The target is a DUF1878 family protein from Peribacillus: MKDSNLEKLYEKVETLQFHQQLMLMMLGDVKDQLYVLIIKKNLSKQEAEELLELCENVSKEYKKQKAEGFLNFNPLLQELNNKMNSKITIKELVEACRKQGVYTEVMNEFHSKFV

The starting nanobody, numbered sequentially along its chain, is: QVQLQESGGGLVQAGGSLRLSCAASGGTVDFYQMAWFRQAPGKAREFAAGIRIKSGSTDYEDSVKGRFTISRDNAKNTMYLQMNSLKPEDTAVYYCAATEILLAPISRDPSRYDYWGKGTQVTVSS

Predicted structure:
């Protein structure tokens, strides 16, 4: 006989995931799109923390390079791409940040590379 | 039930210093960000300084930059605000705020913070 507590745990997890989807649907047109991306891509707490720290570091470096007179930010974009969590794409991250209104200076710069 | 408690407020002469403390009690909650807000008489509550707990990254309102320093004690669940070169314009009730939610830069919007202290009065005389 398999452990019925493990089966109950799996059922509870499935129920929580269903409730999570319902809550996302109830939120409608949400401007916090970076949070929505984290949820939809099922990033763990640690993965989300690493992603946000990466975004902050890239944003700080962009401001520094811009102040130093840099005109080409492709190396910085490549660094972001190399370090970024494989569950998300650069395009998804840039769009989510721009819609949420966070890290907009660097993300607007990167967005110009996709249009 | 988690509670935030400010301390260290008081009366000080212009040019002086104060150090505010904010301690969390009443439960086990891992905050992602904490901040100090202040409210002068007749004005809206405004952001002064914030800190991301894990990374230690900070943000400051322009009017306090260079004079105020936000920090935390890694051994205690306590946040501090060192206020130097105080001006009469710094007179306000100072509130400690915290959130469990990951915020992707430090938020200056008070509606993003779920936990608040009762405030401590800081009065800077000429």
């Amino acid at each position: 006989m398999k452990d019925s507590n493990l089966e109950k745990l799996y059922e509870k997890v499935e129920t929580l995931q269903f409730h999570q989807q319902l809550m996302l649907m109830m939120l409608g047109d949400v401007k916090d799109q970076l949070y929505v991306l984290i949820i939809k891509k099922n990033l763990s707490k640690q993965e989300a923390e690493e992603l946000l720290e990466l975004c902050e570091n890239v944003s700080k470096e962009y401001k520094k390079q811009k102040a130093e007179g840099f005109l080409n930010f492709n190396p910085l974009l490549q660094e972001l791409n190399n370090k970024m969590n494989s569950k998300i794409t650069i395009k998804e991250l840039v769009e989510a940040c721009r819609k949420q209104g966070v890290y907009t200076e660097v993300m607007n710069e990167f967005h110009s590379k996709f249009v | 039930q988690v509670q935030l408690q400010e301390s260290g407020g008081g009366l000080v002469q212009a040019g002086g210093s104060l150090r505010l403390s904010c301690a969390a009690s009443g439960g086990t909650v891992d905050f992602y960000q904490m901040a100090w807000f202040r409210q002068a008489p007749g004005k809206a509550r405004e952001f002064a300084a914030g800190i991301r707990i894990k990374s230690g990254s900070t943000d400051y309102e322009d009017s306090v930059k260079g004079r105020f320093t936000i920090s935390r004690d890694n051994a205690k669940n306590t946040m501090y605000l060192q206020m130097n070169s105080l001006k009469p314009e710094d007179t306000a009730v100072y509130y400690c705020a915290a959130t469990e939610i990951l915020l992707a830069p430090i938020s200056r919007d008070p509606s993003r913070y779920d936990y608040w202290g009762k405030g401590t009065q800081v009065t800077v005389s000429s």

All structures and binding effects described here are predicted by computation, and none is measured in a laboratory.

The first variant gives the nanobody glutamate in place of Ser57 in CDR2, with phenylalanine in place of Leu102 and threonine in place of Ala104 in CDR3. The baseline, the starting design, has no reliable placement on the target, so these residues have no known partners. The variant ranks lower, and its placement is also uncertain.

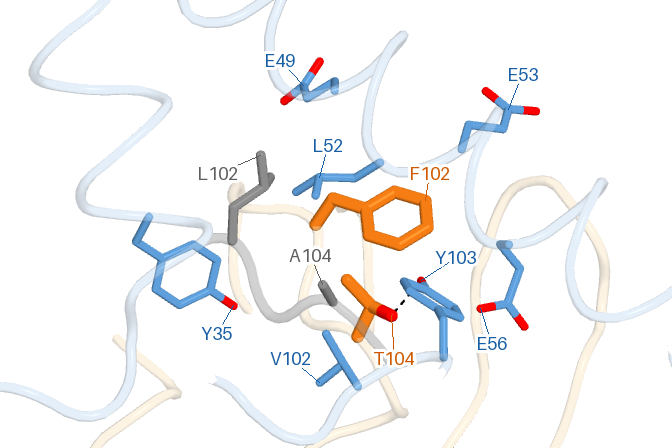
Threonine in place of Ala104 and phenylalanine in place of Leu102 near target Tyr35, Leu52 and Tyr103, with old side chains gray, new ones orange and target residues blue. In every panel, a dashed line is a polar contact in that particular model; only those that persist from model to model count as bonds in the text.

Tyrosine in place of Leu102, on its own, ranks lower. Both variants with a ring here lose ground, but without a dependable pose the cause is unclear.

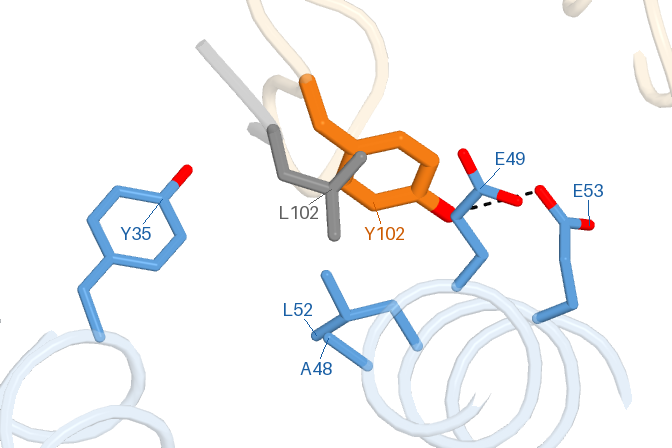
Tyrosine in place of Leu102, with target Ala48, Glu49 and Leu52.

Leucine in place of Arg112 removes a positive charge from CDR3. The ranking is essentially unchanged, the pose stays unresolved, and the mutation is not kept.

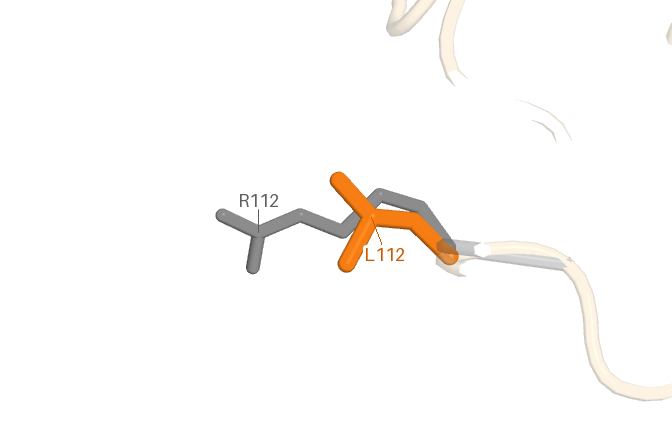
Leucine in place of Arg112, with the old binder laid onto the new pose and no target residue close enough to draw.

The next variant combines histidine in place of Tyr32 in CDR1, tryptophan in place of Leu103 and asparagine in place of Arg112. It ranks lower, with no trustworthy contacts to explain why.

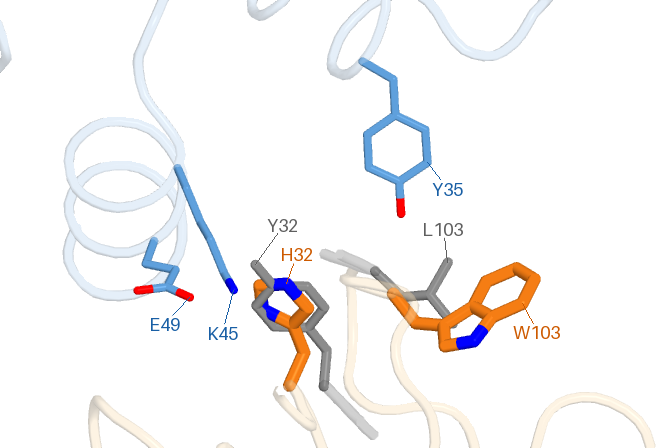
Histidine in place of Tyr32 and tryptophan in place of Leu103, with target Tyr35, Lys45 and Glu49.

Glycine in place of Asp30 and leucine in place of Ser57 remove two polar side chains. The pair ranks below the baseline and leaves the placement in doubt.

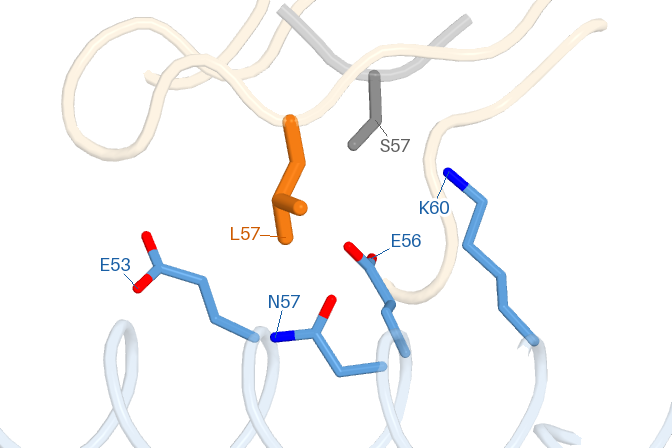
Leucine in place of Ser57, with target Glu53, Glu56 and Lys60.

Proline in place of Arg112 restricts the CDR3 backbone. This variant ranks lower, again without a clear pose. Since leucine is tolerated here, the constraint is a likelier cause than the lost charge.

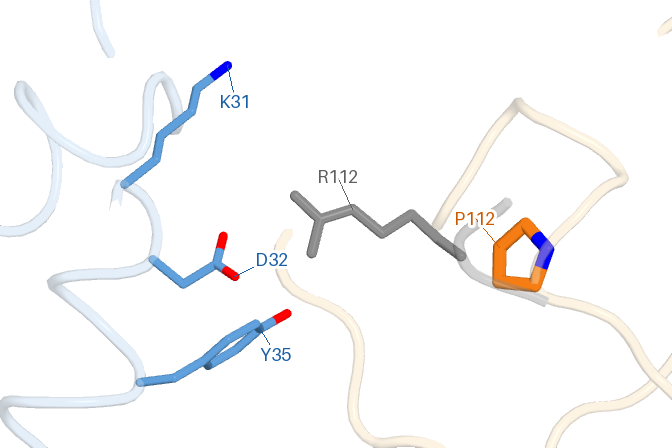
Proline in place of Arg112, with target Lys31, Asp32 and Tyr35.

With threonine in place of Arg52 and valine in place of Lys54, CDR2 loses two positive charges. The design ranks lower. Those charges may suit the target's many glutamates, though neither pose is firm enough to show it.

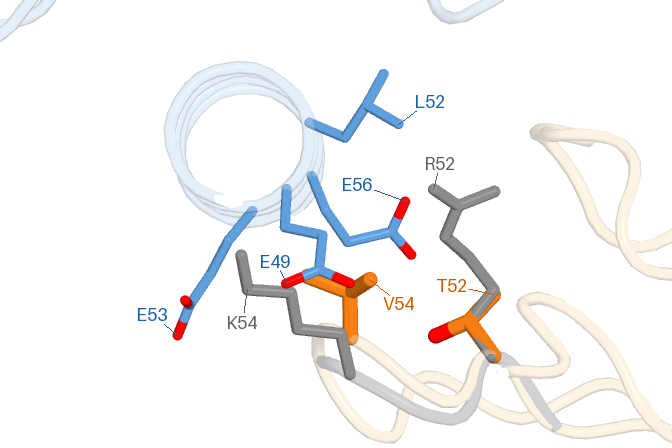
Threonine in place of Arg52 and valine in place of Lys54 near target Glu49, Glu53 and Glu56, with the old binder laid onto the new pose.

Valine in place of Leu103 and serine in place of Pro105 alter the middle of CDR3. Together they rank lower, and the uncertain model offers no reason.

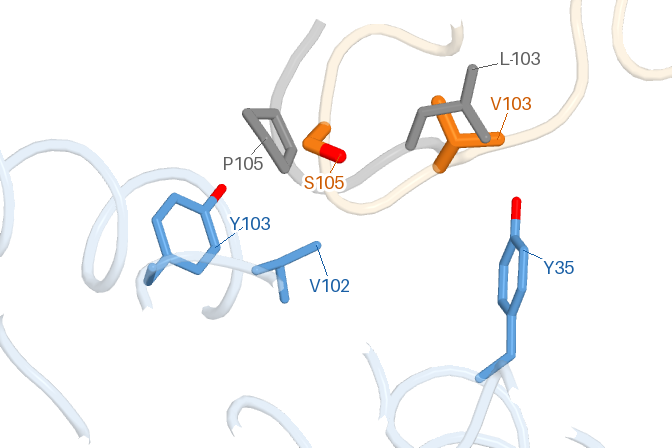
Valine in place of Leu103 and serine in place of Pro105, with target Tyr35, Val102 and Tyr103.

Glycine in place of Pro105 loosens the same stretch of the starting design. This variant ranks far higher and becomes the baseline. The nanobody now takes a well-defined pose, in which the Gly105 backbone forms a hydrogen bond with target Tyr103. Proline locks its backbone into a narrow range of angles, whereas glycine bends freely and takes up little room. That combination probably lets the loop settle closely against the target.

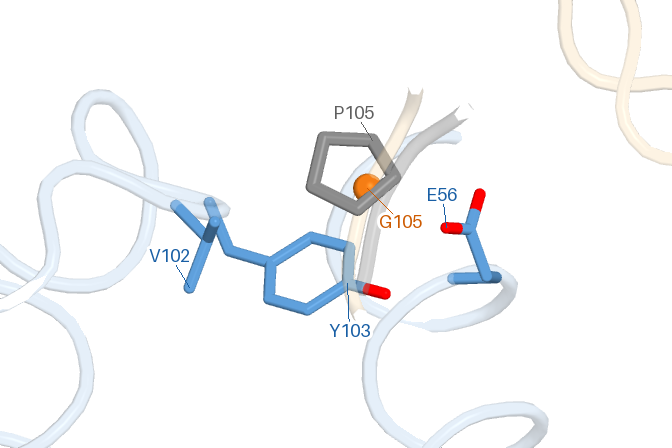
Glycine in place of Pro105, with target Glu56, Val102 and Tyr103.

Next come arginine in place of Lys54, which only grazes target Glu53, and proline in place of Ser107, which has no consistent partner. The result ranks higher, and both mutations are carried forward. Arg54 lies against target Glu49 and Glu53, forming a salt bridge with Glu49, while Pro107 makes no lasting contact.

Elsewhere, binder Arg52 gains a salt bridge to target Glu53, binder Ala104 shifts from target Leu52 to Tyr103, and binder Tyr32 loses its hydrogen bond to target Glu49. Arginine's broad charged tip plausibly suits this acidic helix, but proline may also help by stiffening CDR3, and the two effects cannot be separated.

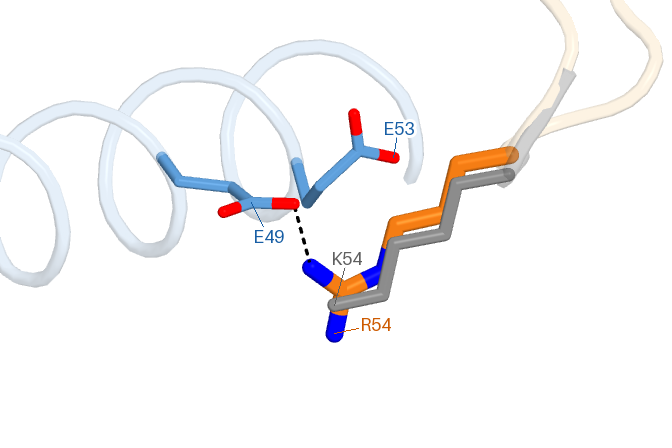
Arginine in place of Lys54, with target Glu49 and Glu53.

Another variant carries glycine in place of Ser57, glutamate in place of Ala104 and serine in place of Gly105. In the baseline, Ser57 hydrogen bonds to target Glu56, and Gly105 to target Tyr103. Ala104 nestles among target Tyr35, Val102 and Tyr103, with a backbone hydrogen bond to Tyr35. The variant ranks far lower and loses its defined pose. A charge in alanine's snug, largely nonpolar site is a likely problem, although either other mutation could contribute.

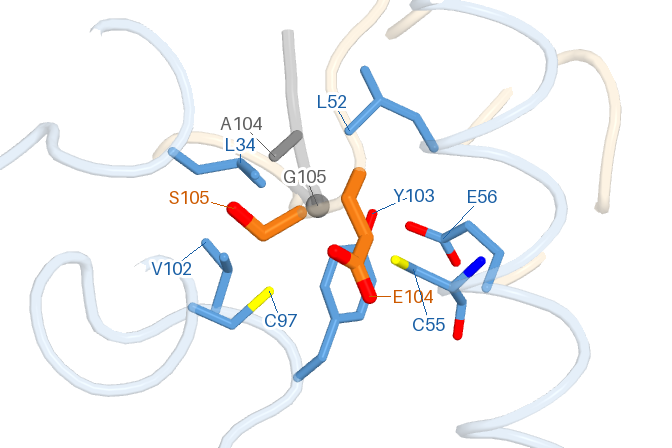
Glutamate in place of Ala104 and serine in place of Gly105, laid onto the baseline pose near target Leu52, Val102 and Tyr103.

Phenylalanine in place of Tyr32 is then combined with lysine in place of Arg54 and leucine in place of Gly105. Tyr32 rests against target Lys45, Arg54 pairs with target Glu49, and Gly105 bonds to target Tyr103. This combination falls far below the baseline, with no reliable placement. Leucine may crowd the space where glycine fits, but the lost hydroxyl and arginine could also matter.

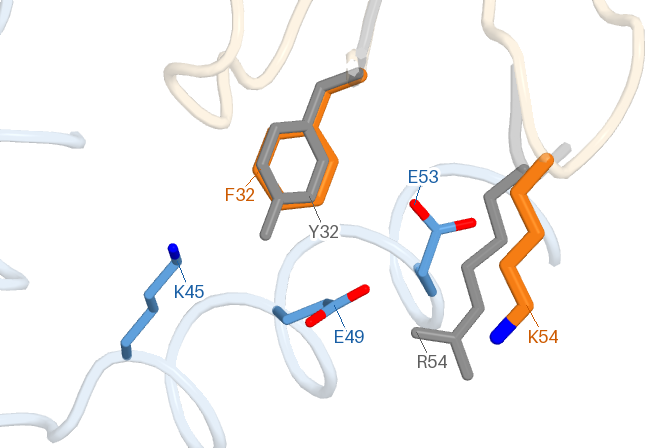
Phenylalanine in place of Tyr32 and lysine in place of Arg54, laid onto the baseline pose near target Lys45, Glu49 and Glu53.

The following variant has lysine in place of Arg52, asparagine in place of Ser55 and aspartate in place of Arg112. Arg52 forms salt bridges with target Glu53 and Glu56, and Arg112 with target Asp32. Ser55 hydrogen bonds to target Glu56 and has a backbone hydrogen bond with target Lys60. The design ranks much lower, and its pose becomes uncertain. Aspartate may repel target Asp32, while the CDR2 mutations may upset the geometry around target Glu56.

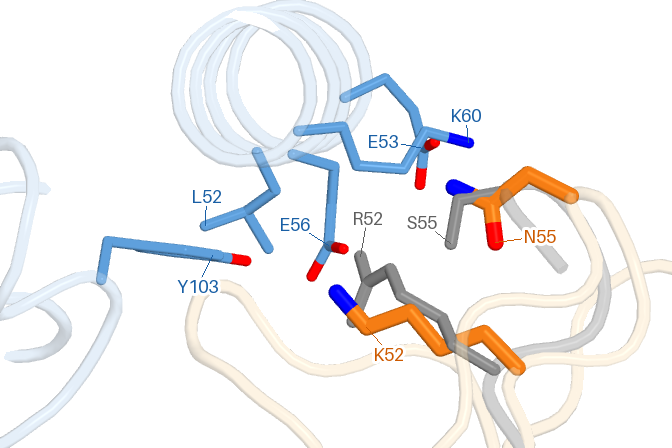
Lysine in place of Arg52 and asparagine in place of Ser55, laid onto the baseline pose near target Glu53, Glu56 and Lys60.

Now consider glutamine in place of Ser57, glycine in place of Leu103 and lysine in place of Arg112. The old residues meet target Glu56, Tyr35 and Asp32, respectively. A far lower ranking follows, and no contacts can be assigned. Losing leucine's nonpolar contact with target Tyr35 is a plausible cause, though it is not tested alone.

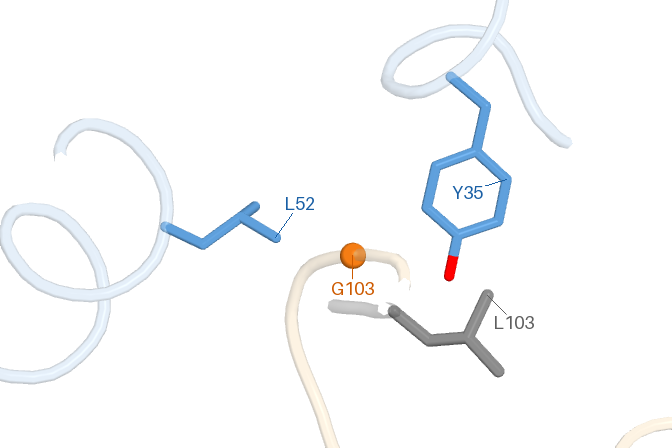
Glycine in place of Leu103, laid onto the baseline pose near target Tyr35 and Leu52.

Serine in place of Asp30, phenylalanine in place of Ser57 and glycine in place of Thr99 come together. Of the old residues, only Ser57 steadily touches the target, through its hydrogen bond to Glu56. The variant ranks higher, and all three mutations join the baseline. Phe57 gives up that bond but lies against target Glu56, Ser59, Lys60 and Tyr103. Ser30 and Gly99 have no regular partners.

Binder Tyr32 regains its hydrogen bond to target Glu49 and leans on it, while binder Arg54 moves its salt bridge from target Glu49 to Glu53. Binder Arg52 loses its bridge to target Glu53, and binder Ala104 its packing against target Tyr103. The new ring probably helps by covering more surface, including the nonpolar stems of charged side chains, but its companions may share the credit.

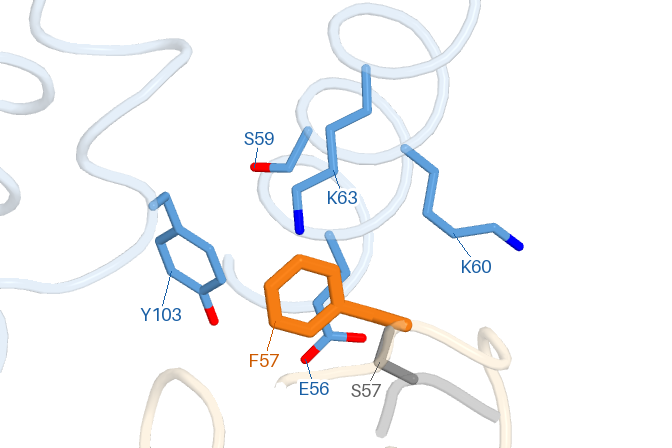
Phenylalanine in place of Ser57, with target Glu56, Ser59, Lys60 and Tyr103.

Tyrosine in place of Phe57 adds a hydroxyl to the ring that covers target Glu56, Ser59, Lys60 and Tyr103. It ranks about level with the baseline, so phenylalanine stays. Tyrosine touches the same residues, suggesting that the ring does the work and the hydroxyl adds little.

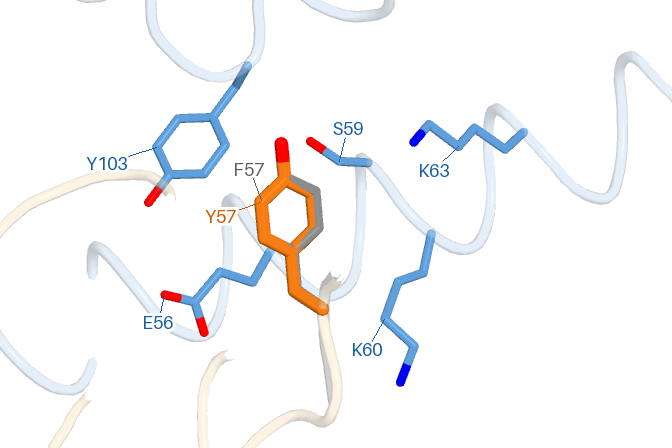
Tyrosine in place of Phe57, with target Glu56, Ser59, Lys60 and Tyr103.

The best design overall carries Ser30, Arg54, Phe57, Gly99, Gly105 and Pro107. It ranks far higher than the start and has a confidently predicted interface. Its sequence is: QVQLQESGGGLVQAGGSLRLSCAASGGTVSFYQMAWFRQAPGKAREFAAGIRIRSGFTDYEDSVKGRFTISRDNAKNTMYLQMNSLKPEDTAVYYCAAGEILLAGIPRDPSRYDYWGKGTQVTVSS

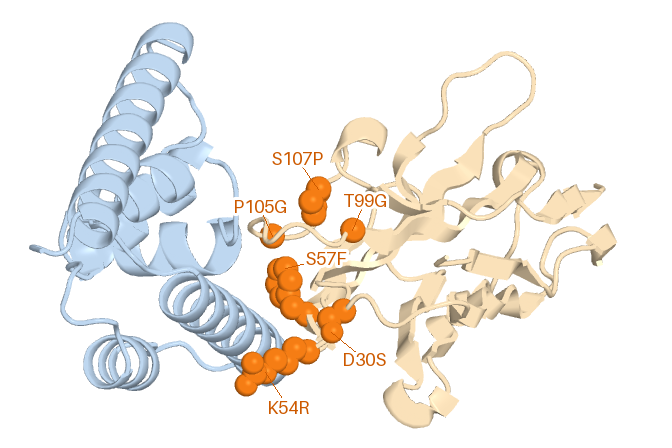
The final complex, with the target pale blue, the binder pale orange and side chains that differ from the start as orange spheres.

Against this target, the predictions favor a CDR3 that pairs nonpolar side chains with a close backbone fit. Binder Leu102 covers target Ala48, Glu49 and Leu52, binder Leu103 meets target Tyr35, and the small Ala104 fits among target Tyr35, Leu52 and Val102. Backbone hydrogen bonds link Ala104 and Gly105 to target Tyr35 and Tyr103, respectively. Glycine at 105 has the clearest support, as the only mutation that raises the ranking on its own.

Along the target's acidic helix, the predictions favor positive charges and hydrogen bond donors: Arg52 and Ser55 for target Glu56, Arg54 for target Glu53, and Tyr32 for target Glu49 and nearby Lys45. Either phenylalanine or tyrosine suits binder position 57. The predictions disfavor proline at 105 and, in the starting design, tyrosine at 102 or proline at 112. More tentatively, because the evidence comes from combined mutations, they argue against charge at 104, anything larger than glycine at 105, replacing Leu103, or stripping CDR2 of its positive charges.